Mutating a nanobody against an archaeal RelE/ParE family toxin

The starting design is a 118-residue nanobody (VHH) that finds no reliable placement on its target, an archaeal toxin of the RelE/ParE family of type II toxin-antitoxin systems. All structures and binding effects here come from computation, not measurement.

Target sequence: MVIVEFDSIFEKKITRIKDSSLKDKLKKQIKKIVDNPKIGKPMKHERKNTREIYIRPFRLSYAFIELEDVLVFLDFYHKDKQ

Starting design: QVQLVQSGGGLVQAGGSLRLSCAASVRLFDFYVMGWYRQAPGKQRELVADIEDDGKTNYADSGKGRFTISRDNAKNTVYLQMNRLKPEDTAVYYCHAKNKFSPSQQAWGQGTQVTVSS

Structure prediction before any mutation:
């Protein structure tokens, strides 16, 4: 059973979502990541050890700390604002 | 730490109504399943009603048709409207919050006494 944490940046971003369809898609992807933390695309270089999942046109960024079974949701952002 | 502050409750005659409120100090309130439980003297705490993050409700048989749970996500608040109260509804009522995605993040309110006199 993974321990799930939410970064404060992620929390602020999610609170601003008014589109209920987008929020539902986000919640479904969070569930999938909790069930299988390695499904997101692993990132390179300065963002090594983080993963992303697309919820077009946005990206959901998270980290999975495998040795401690900790999953941290980091950010939710539009792909053009990378 | 989730903190829940309850208000409402008190003494009411049978047939009367009360509305309970519970305000949550969380940033992702719409990730939480909110519920109302009650505990009468000498009895185990039991579910009265819950309302999921998407608004879906579930009611225990004891209050079905008389009690209504609702939530206001803009105010981080859950409500229990209790109508046609009976003496057997007398109990301490507790608000409960549980993060759907992180179940260890849960908390209970302080409790409020509801007393229904005949």
């Amino acid at each position: 059973m993974v321990i799930v944490e939410f970064d404060s940046i992620f929390e602020k971003k999610i609170t601003r979502i008014k589109d209920s369809s987008l929020k539902d898609k986000l919640k479904k992807q969070i569930k999938k990541i909790v069930d299988n933390p390695k499904i997101g695309k692993p990132m390179k270089h300065e963002r090594k050890n983080t993963r992303e999942i697309y919820i077009r046109p946005f990206r959901l960024s998270y980290a999975f700390i495998e040795l401690e079974d900790v999953l941290v949701f980091l950010d939710f952002y539009h792909k053009d604002k990378q | 730490q989730v903190q829940l502050v309850q208000s409402g409750g008190g003494l009411v005659q049978a047939g009367g109504s009360l509305r309970l409120s519970c305000a949550a100090s969380v940033r992702l309130f719409d990730f939480y399943v909110m519920g109302w439980y009650r505990q009468a003297p000498g009895k185990q705490r039991e579910l009265v009603a819950d309302i999921e993050d998407d608004g879906k409700t579930n009611y225990a048989d004891s209050g079905k048709g008389r009690f209504t749970i609702s939530r206001d996500n803009a105010k981080n608040t859950v409500y229990l409207q209790m109508n046609r109260l009976k003496p057997e509804d007398t109990a301490v009522y507790y608000c409960h919050a549980k993060n759907k995605f992180s179940p260890s993040q849960q908390a209970w309110g302080q409790g409020t006494q509801v007393t229904v006199s005949s």

Residues are numbered sequentially along each chain, not by an antibody scheme. Each round mutates the running best and is compared with it.

Round 1. For the binder in complex with the target, Leu28→Ile in CDR1 is predicted to enhance affinity. The complex now has a defined pose, with Ile28 against the target's helical Glu11 and Ile14. Isoleucine branches closer to the backbone and may fit this surface better, though there is no dependable leucine pose for comparison. Ile28 is carried forward.

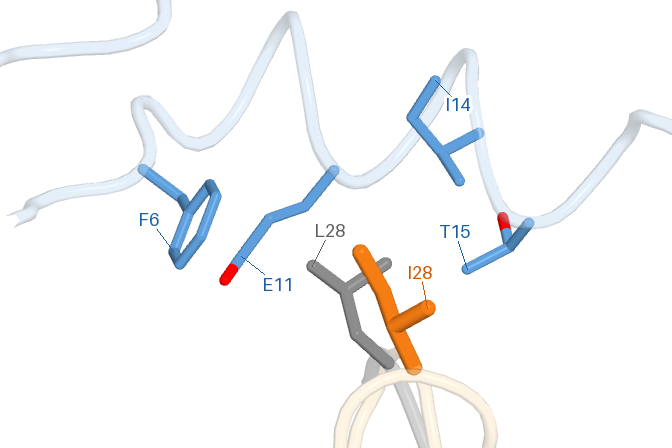
Leu28→Ile beside the target's Phe6, Glu11, Ile14 and Thr15, with the old side chain gray, the new one orange and target residues blue. In every panel, a dashed line is a polar contact in that particular model; only those that persist from model to model count as bonds in the text.

Round 2. Looking at Ser102→Phe in CDR3, the computed binding verdict is strongly unfavorable. Ser102 rests against Val4 on a target strand, whereas the variant has no trustworthy pose. A rigid, nonpolar ring may be a poor match for this strand edge. Serine stays.

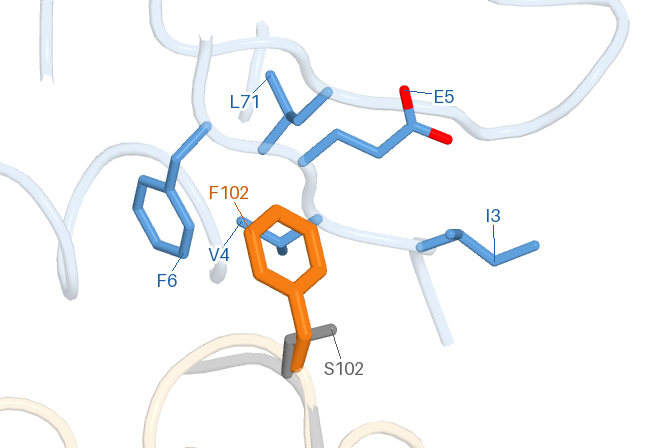
Ser102→Phe, laid onto the earlier design's pose, near the target's Ile3, Val4, Glu5, Phe6 and Leu71.

Round 3. Taken on its own, Asp53→Tyr in CDR2 appears to disfavor modelled binding heavily. Asp53 forms a salt bridge with the target's Lys27, and with tyrosine the placement becomes uncertain. Lost charge pairing is a likely cause, although added bulk could contribute. Aspartate stays.

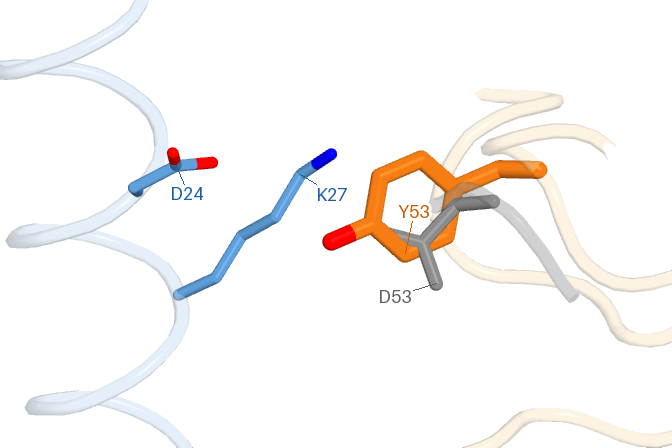
Asp53→Tyr with the target's Asp24 and Lys27.

Round 4. In simulations of the complex, the CDR3 variant Asn99→Leu is predicted to bind more favorably than the running best. Asn99 only grazes the target's Phe6, while leucine packs against Val4 and Phe6, plausibly because these nonpolar groups suit a hydrocarbon better than an amide. Elsewhere, the binder's Asp30 gains a backbone hydrogen bond to target Lys27, Ser102 hydrogen-bonds to the backbone of target Val2, and Gln105 meets target Ile3. The binder's Arg27 loses its salt bridge to target Glu11. Leu99 is kept.

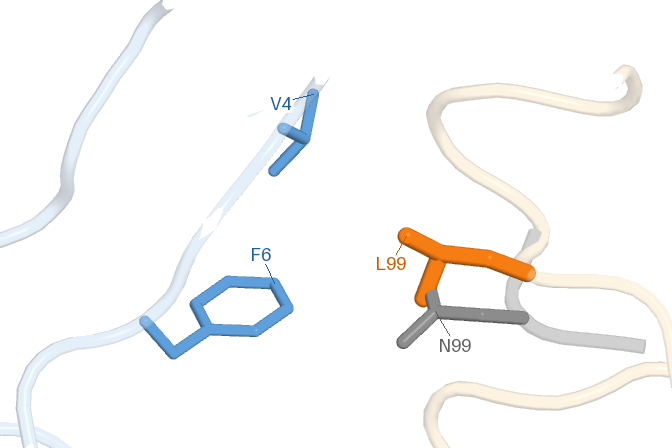
Asn99→Leu with the target's Val4 and Phe6.

Round 5. Leu99→Phe is predicted to reduce affinity sharply. Leucine's packing on the target's Val4 and Phe6 gives way to an unresolved pose. With asparagine also ranking below leucine, the site seems to want a nonpolar side chain of moderate size. Leu99 remains.

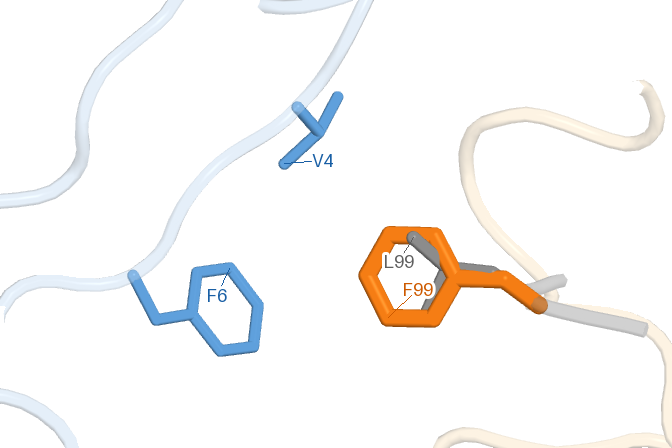
Leu99→Phe with the target's Val4 and Phe6.

Round 6. For Phe31→Val in CDR1, the predicted verdict on binding is very unfavorable. Phe31 lies against the target's Phe6, Lys27 and Ile30, linking strand and helix. The valine variant cannot be placed with confidence, perhaps because so short a side chain cannot span that gap. Phe31 is retained.

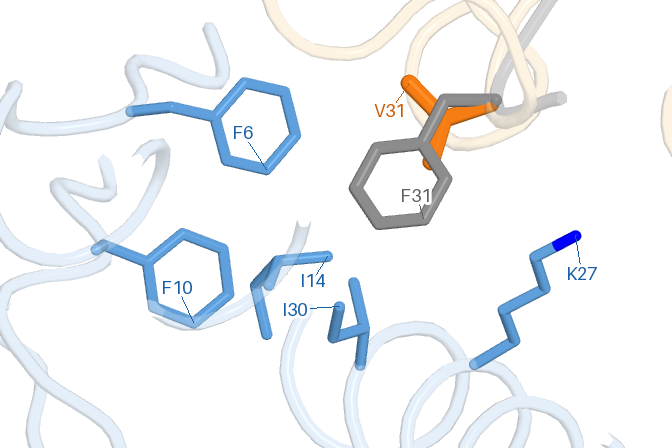
Phe31→Val among the target's Phe6, Phe10, Ile14, Lys27 and Ile30.

Round 7. By itself, Phe31→Leu appears to weaken modelled binding greatly. Leucine is longer than valine and still hydrophobic, yet again no reliable pose replaces the ring's contacts with target Phe6, Lys27 and Ile30. This suggests that the flat aromatic shape matters, and Phe31 stays.

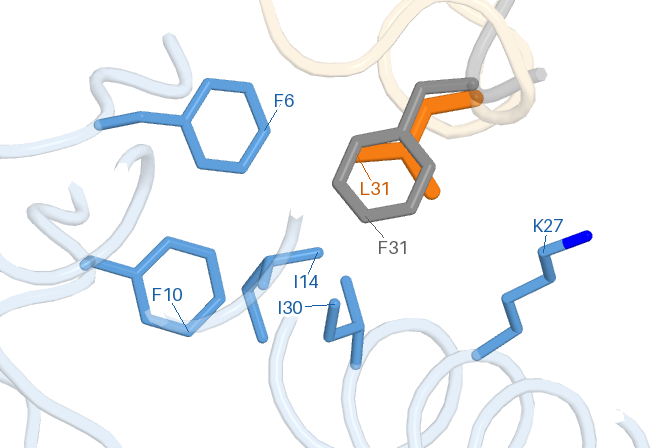
Phe31→Leu among the target's Phe6, Phe10, Ile14, Lys27 and Ile30.

Round 8. In simulation, the CDR1 variant Asp30→Met is expected to bind less favorably than the running best. Asp30 forms salt bridges with the target's Lys23 and Lys27, plus the backbone hydrogen bond to Lys27. Methionine keeps only the packing on Lys23. The binder's Arg27 regains its salt bridge to target Glu11 and Phe31 reaches target Ile14, while Phe101 loses touch with target Phe6. The gains apparently do not cover the lost charge pairing, and Asp30 stays.

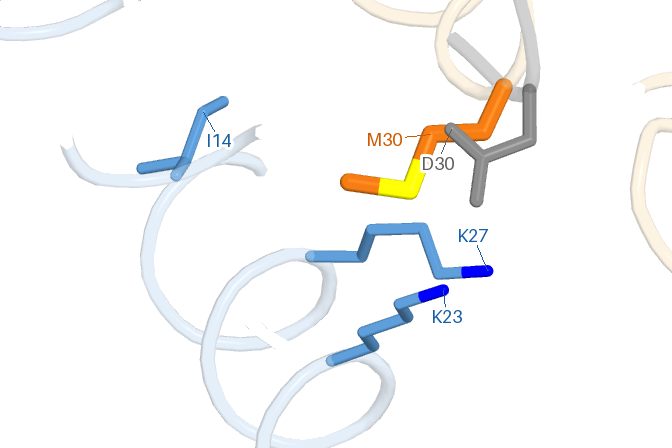
Asp30→Met with the target's Ile14, Lys23 and Lys27.

Round 9. Ser102→Leu is a strongly affinity-reducing change in the predicted complex. Serine hydrogen-bonds to the backbone of the target's Val2 and packs on Val4, while leucine leaves the pose in doubt. Like phenylalanine, it has no polar group to offer the target backbone, which may explain both results. The mutation is dropped.

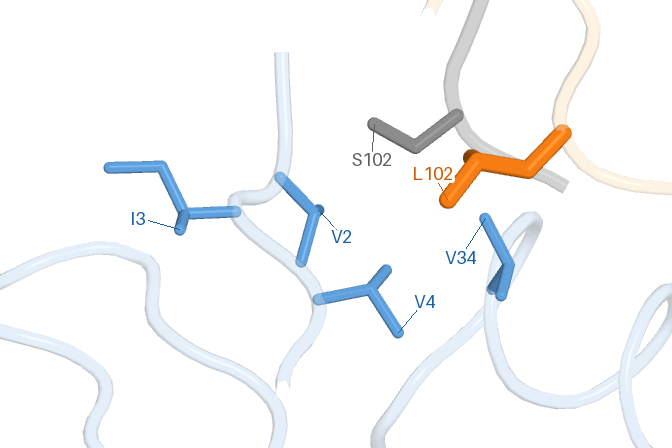
Ser102→Leu near the target's Val2, Ile3, Val4 and Val34.

Round 10. Looking at Ser102→Gln, the computed binding verdict is strongly favorable. Glutamine preserves the hydrogen bond to the target's Val2 backbone and the packing on Val4, and also reaches Met1. Over in CDR1, Phe31 adds contacts with target Phe10 and Ile14. Position 102 evidently has room for a longer side chain, seemingly provided it can still hydrogen-bond. Gln102 is carried forward.

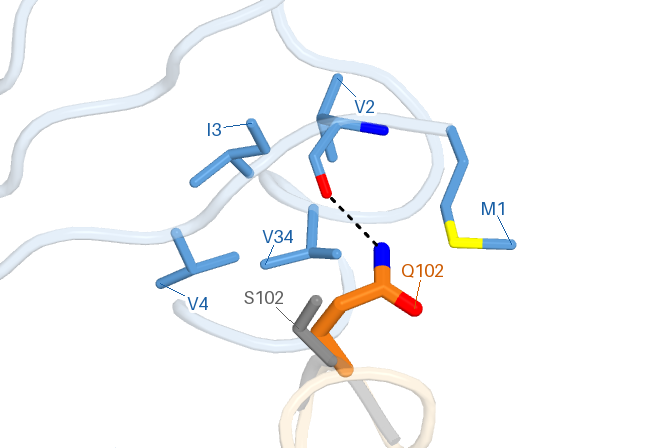
Ser102→Gln near the target's Met1, Val2, Ile3, Val4 and Val34.

Round 11. Taken alone, Phe31→Tyr appears to disfavor predicted binding severely. Phe31 now sits among the target's Phe6, Phe10, Ile14, Lys27 and Ile30, but the tyrosine variant has no settled placement. Its hydroxyl is probably too bulky or too polar for this largely hydrophobic pocket. Phe31 is kept.

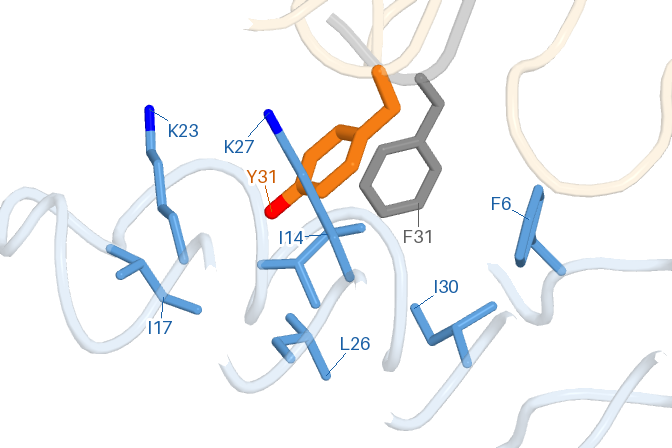
Phe31→Tyr among the target's Phe6, Ile14, Ile17, Lys23, Leu26, Lys27 and Ile30.

Round 12. In simulations, the Asp30→Asn variant is predicted to bind far less favorably than the running best. The salt bridges to the target's Lys23 and Lys27 and the backbone hydrogen bond disappear, leaving a glancing contact with Lys27. The binder's Phe31 also loses target Phe10. Asparagine is nearly aspartate's shape but neutral, which points to charge as the important property. Asp30 remains.

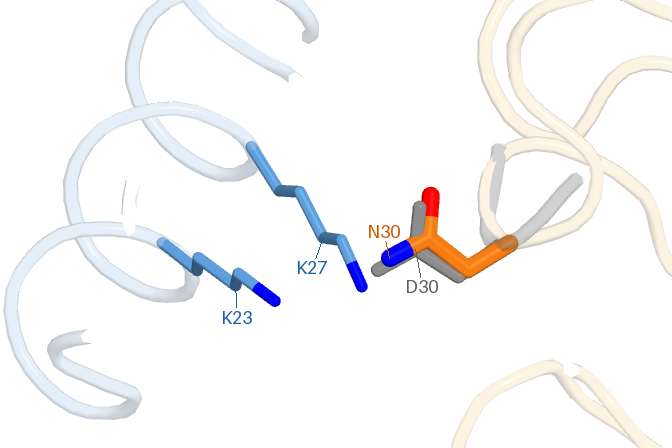
Asp30→Asn with the target's Lys23 and Lys27.

Round 13. Phe101→Leu in CDR3 is expected to cut affinity substantially. Phe101 packs on the target's Phe6, Lys27, Ile30 and Lys31, and the leucine variant yields no dependable pose. A broad ring can cover both hydrophobic residues and the hydrocarbon stems of lysines, which leucine may be too small to do. Phe101 stays.

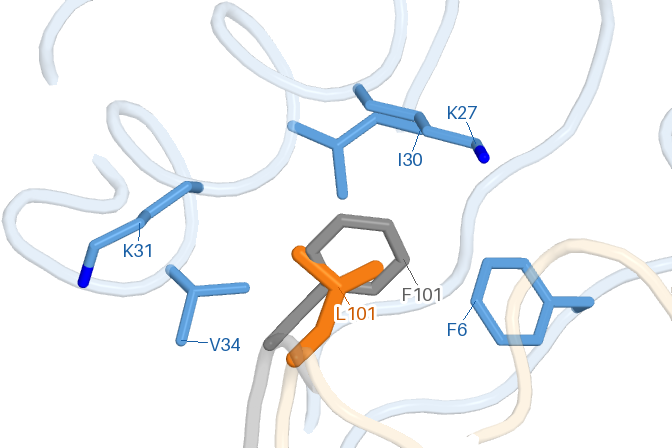
Phe101→Leu among the target's Phe6, Lys27, Ile30, Lys31 and Val34.

Round 14. For Lys100→Met in CDR3, the modelled verdict on binding is favorable. The binder's lysine makes only marginal contact with the target's Lys27, whereas methionine packs against it. Removing a like charge while keeping a long, flexible chain probably allows the closer approach. Met100 joins the running best.

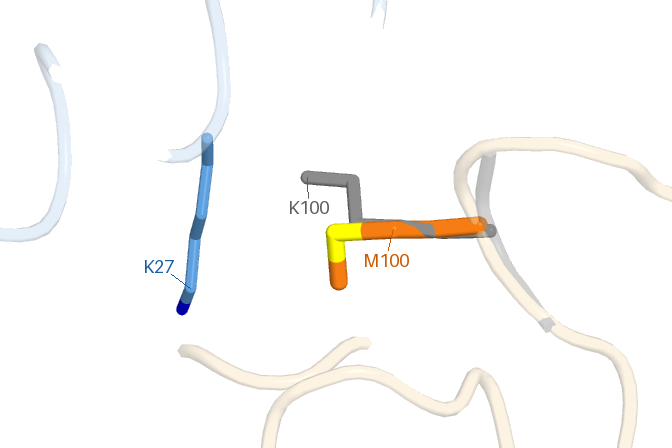
Lys100→Met with the target's Lys27.

Round 15. On its own, Phe31→Met appears to disfavor binding strongly in the computed complex. Methionine still touches the target's Phe6 and Ile14 but gives up Phe10, Lys27 and Ile30, while the binder's Ile28 picks up target Phe6. A slender chain seems to fill only part of the space the ring occupies. Phe31 is retained.

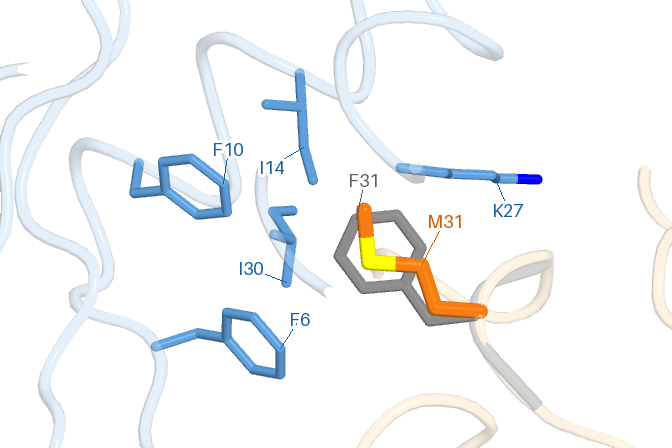
Phe31→Met among the target's Phe6, Phe10, Ile14, Lys27 and Ile30.

Round 16. Simulated with the target, the Phe101→Tyr variant is predicted to bind much less favorably than the running best. Phe101 packs on target Phe6, Lys27, Ile30 and Lys31, and by now also makes a backbone hydrogen bond to Lys31. With tyrosine the pose is indeterminate. Together with the leucine result, this suggests a close fit to an unsubstituted ring, so Phe101 stays.

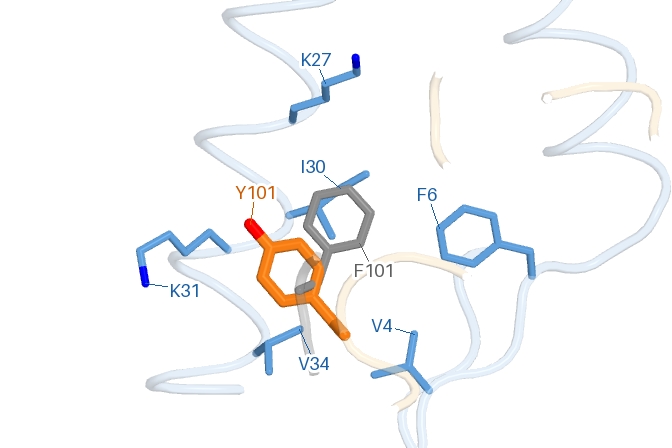
Phe101→Tyr among the target's Val4, Phe6, Lys27, Ile30, Lys31 and Val34.

Round 17. Asp30→Ser is predicted to lower affinity greatly. Serine merely brushes the target's Lys27, without aspartate's backbone hydrogen bond or its salt bridges to Lys23 and Lys27. Every neutral replacement tried here ranks lower, consistent with a need for negative charge, though the contacts do not clearly explain why methionine costs least. Asp30 is kept.

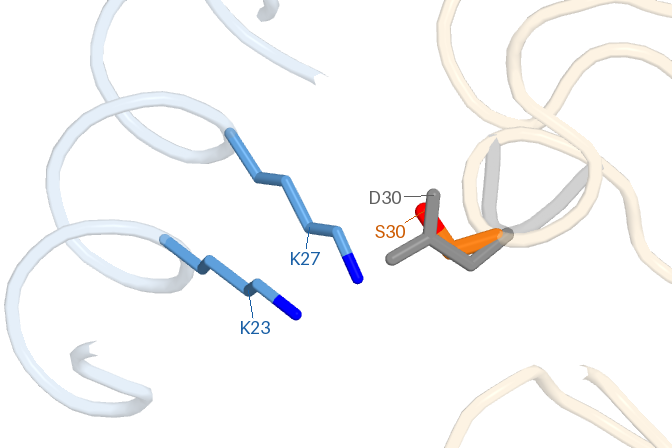
Asp30→Ser with the target's Lys23 and Lys27.

The best design overall comes from round 14 and carries Leu28→Ile/Asn99→Leu/Lys100→Met/Ser102→Gln. Its predicted binding is far better than the starting design's, and its interface is modelled with confidence.

Final design: QVQLVQSGGGLVQAGGSLRLSCAASVRIFDFYVMGWYRQAPGKQRELVADIEDDGKTNYADSGKGRFTISRDNAKNTVYLQMNRLKPEDTAVYYCHAKLMFQPSQQAWGQGTQVTVSS

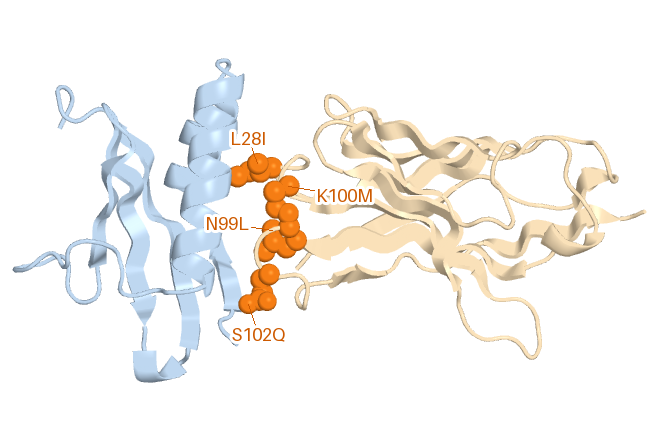
The whole final complex, with the target pale blue, the binder pale orange and side chains that differ from the start as orange spheres.

Against this target, the predictions favor a hydrophobic core with matched polar groups around it. Phenylalanines at binder positions 31 and 101 share the target's Phe6, Lys27 and Ile30. Ile28 extends the packing over target Phe10, Glu11 and Ile14, and the mid-sized Leu99 covers target Val4 and Phe6. The target's lysines favor aspartates at binder positions 30 (facing Lys23 and Lys27) and 53 (facing Lys27), with uncharged methionine at 100. At the target's N-terminus, the binder's Gln102 hydrogen-bonds to the Val2 backbone, and the untested Gln105 does the same at Val4.

The predictions argue against aliphatic residues or tyrosine in place of either core phenylalanine, and against neutral replacements for either aspartate. They also disfavor lysine at binder position 100, an amide or aromatic ring at 99, and a purely nonpolar side chain at 102.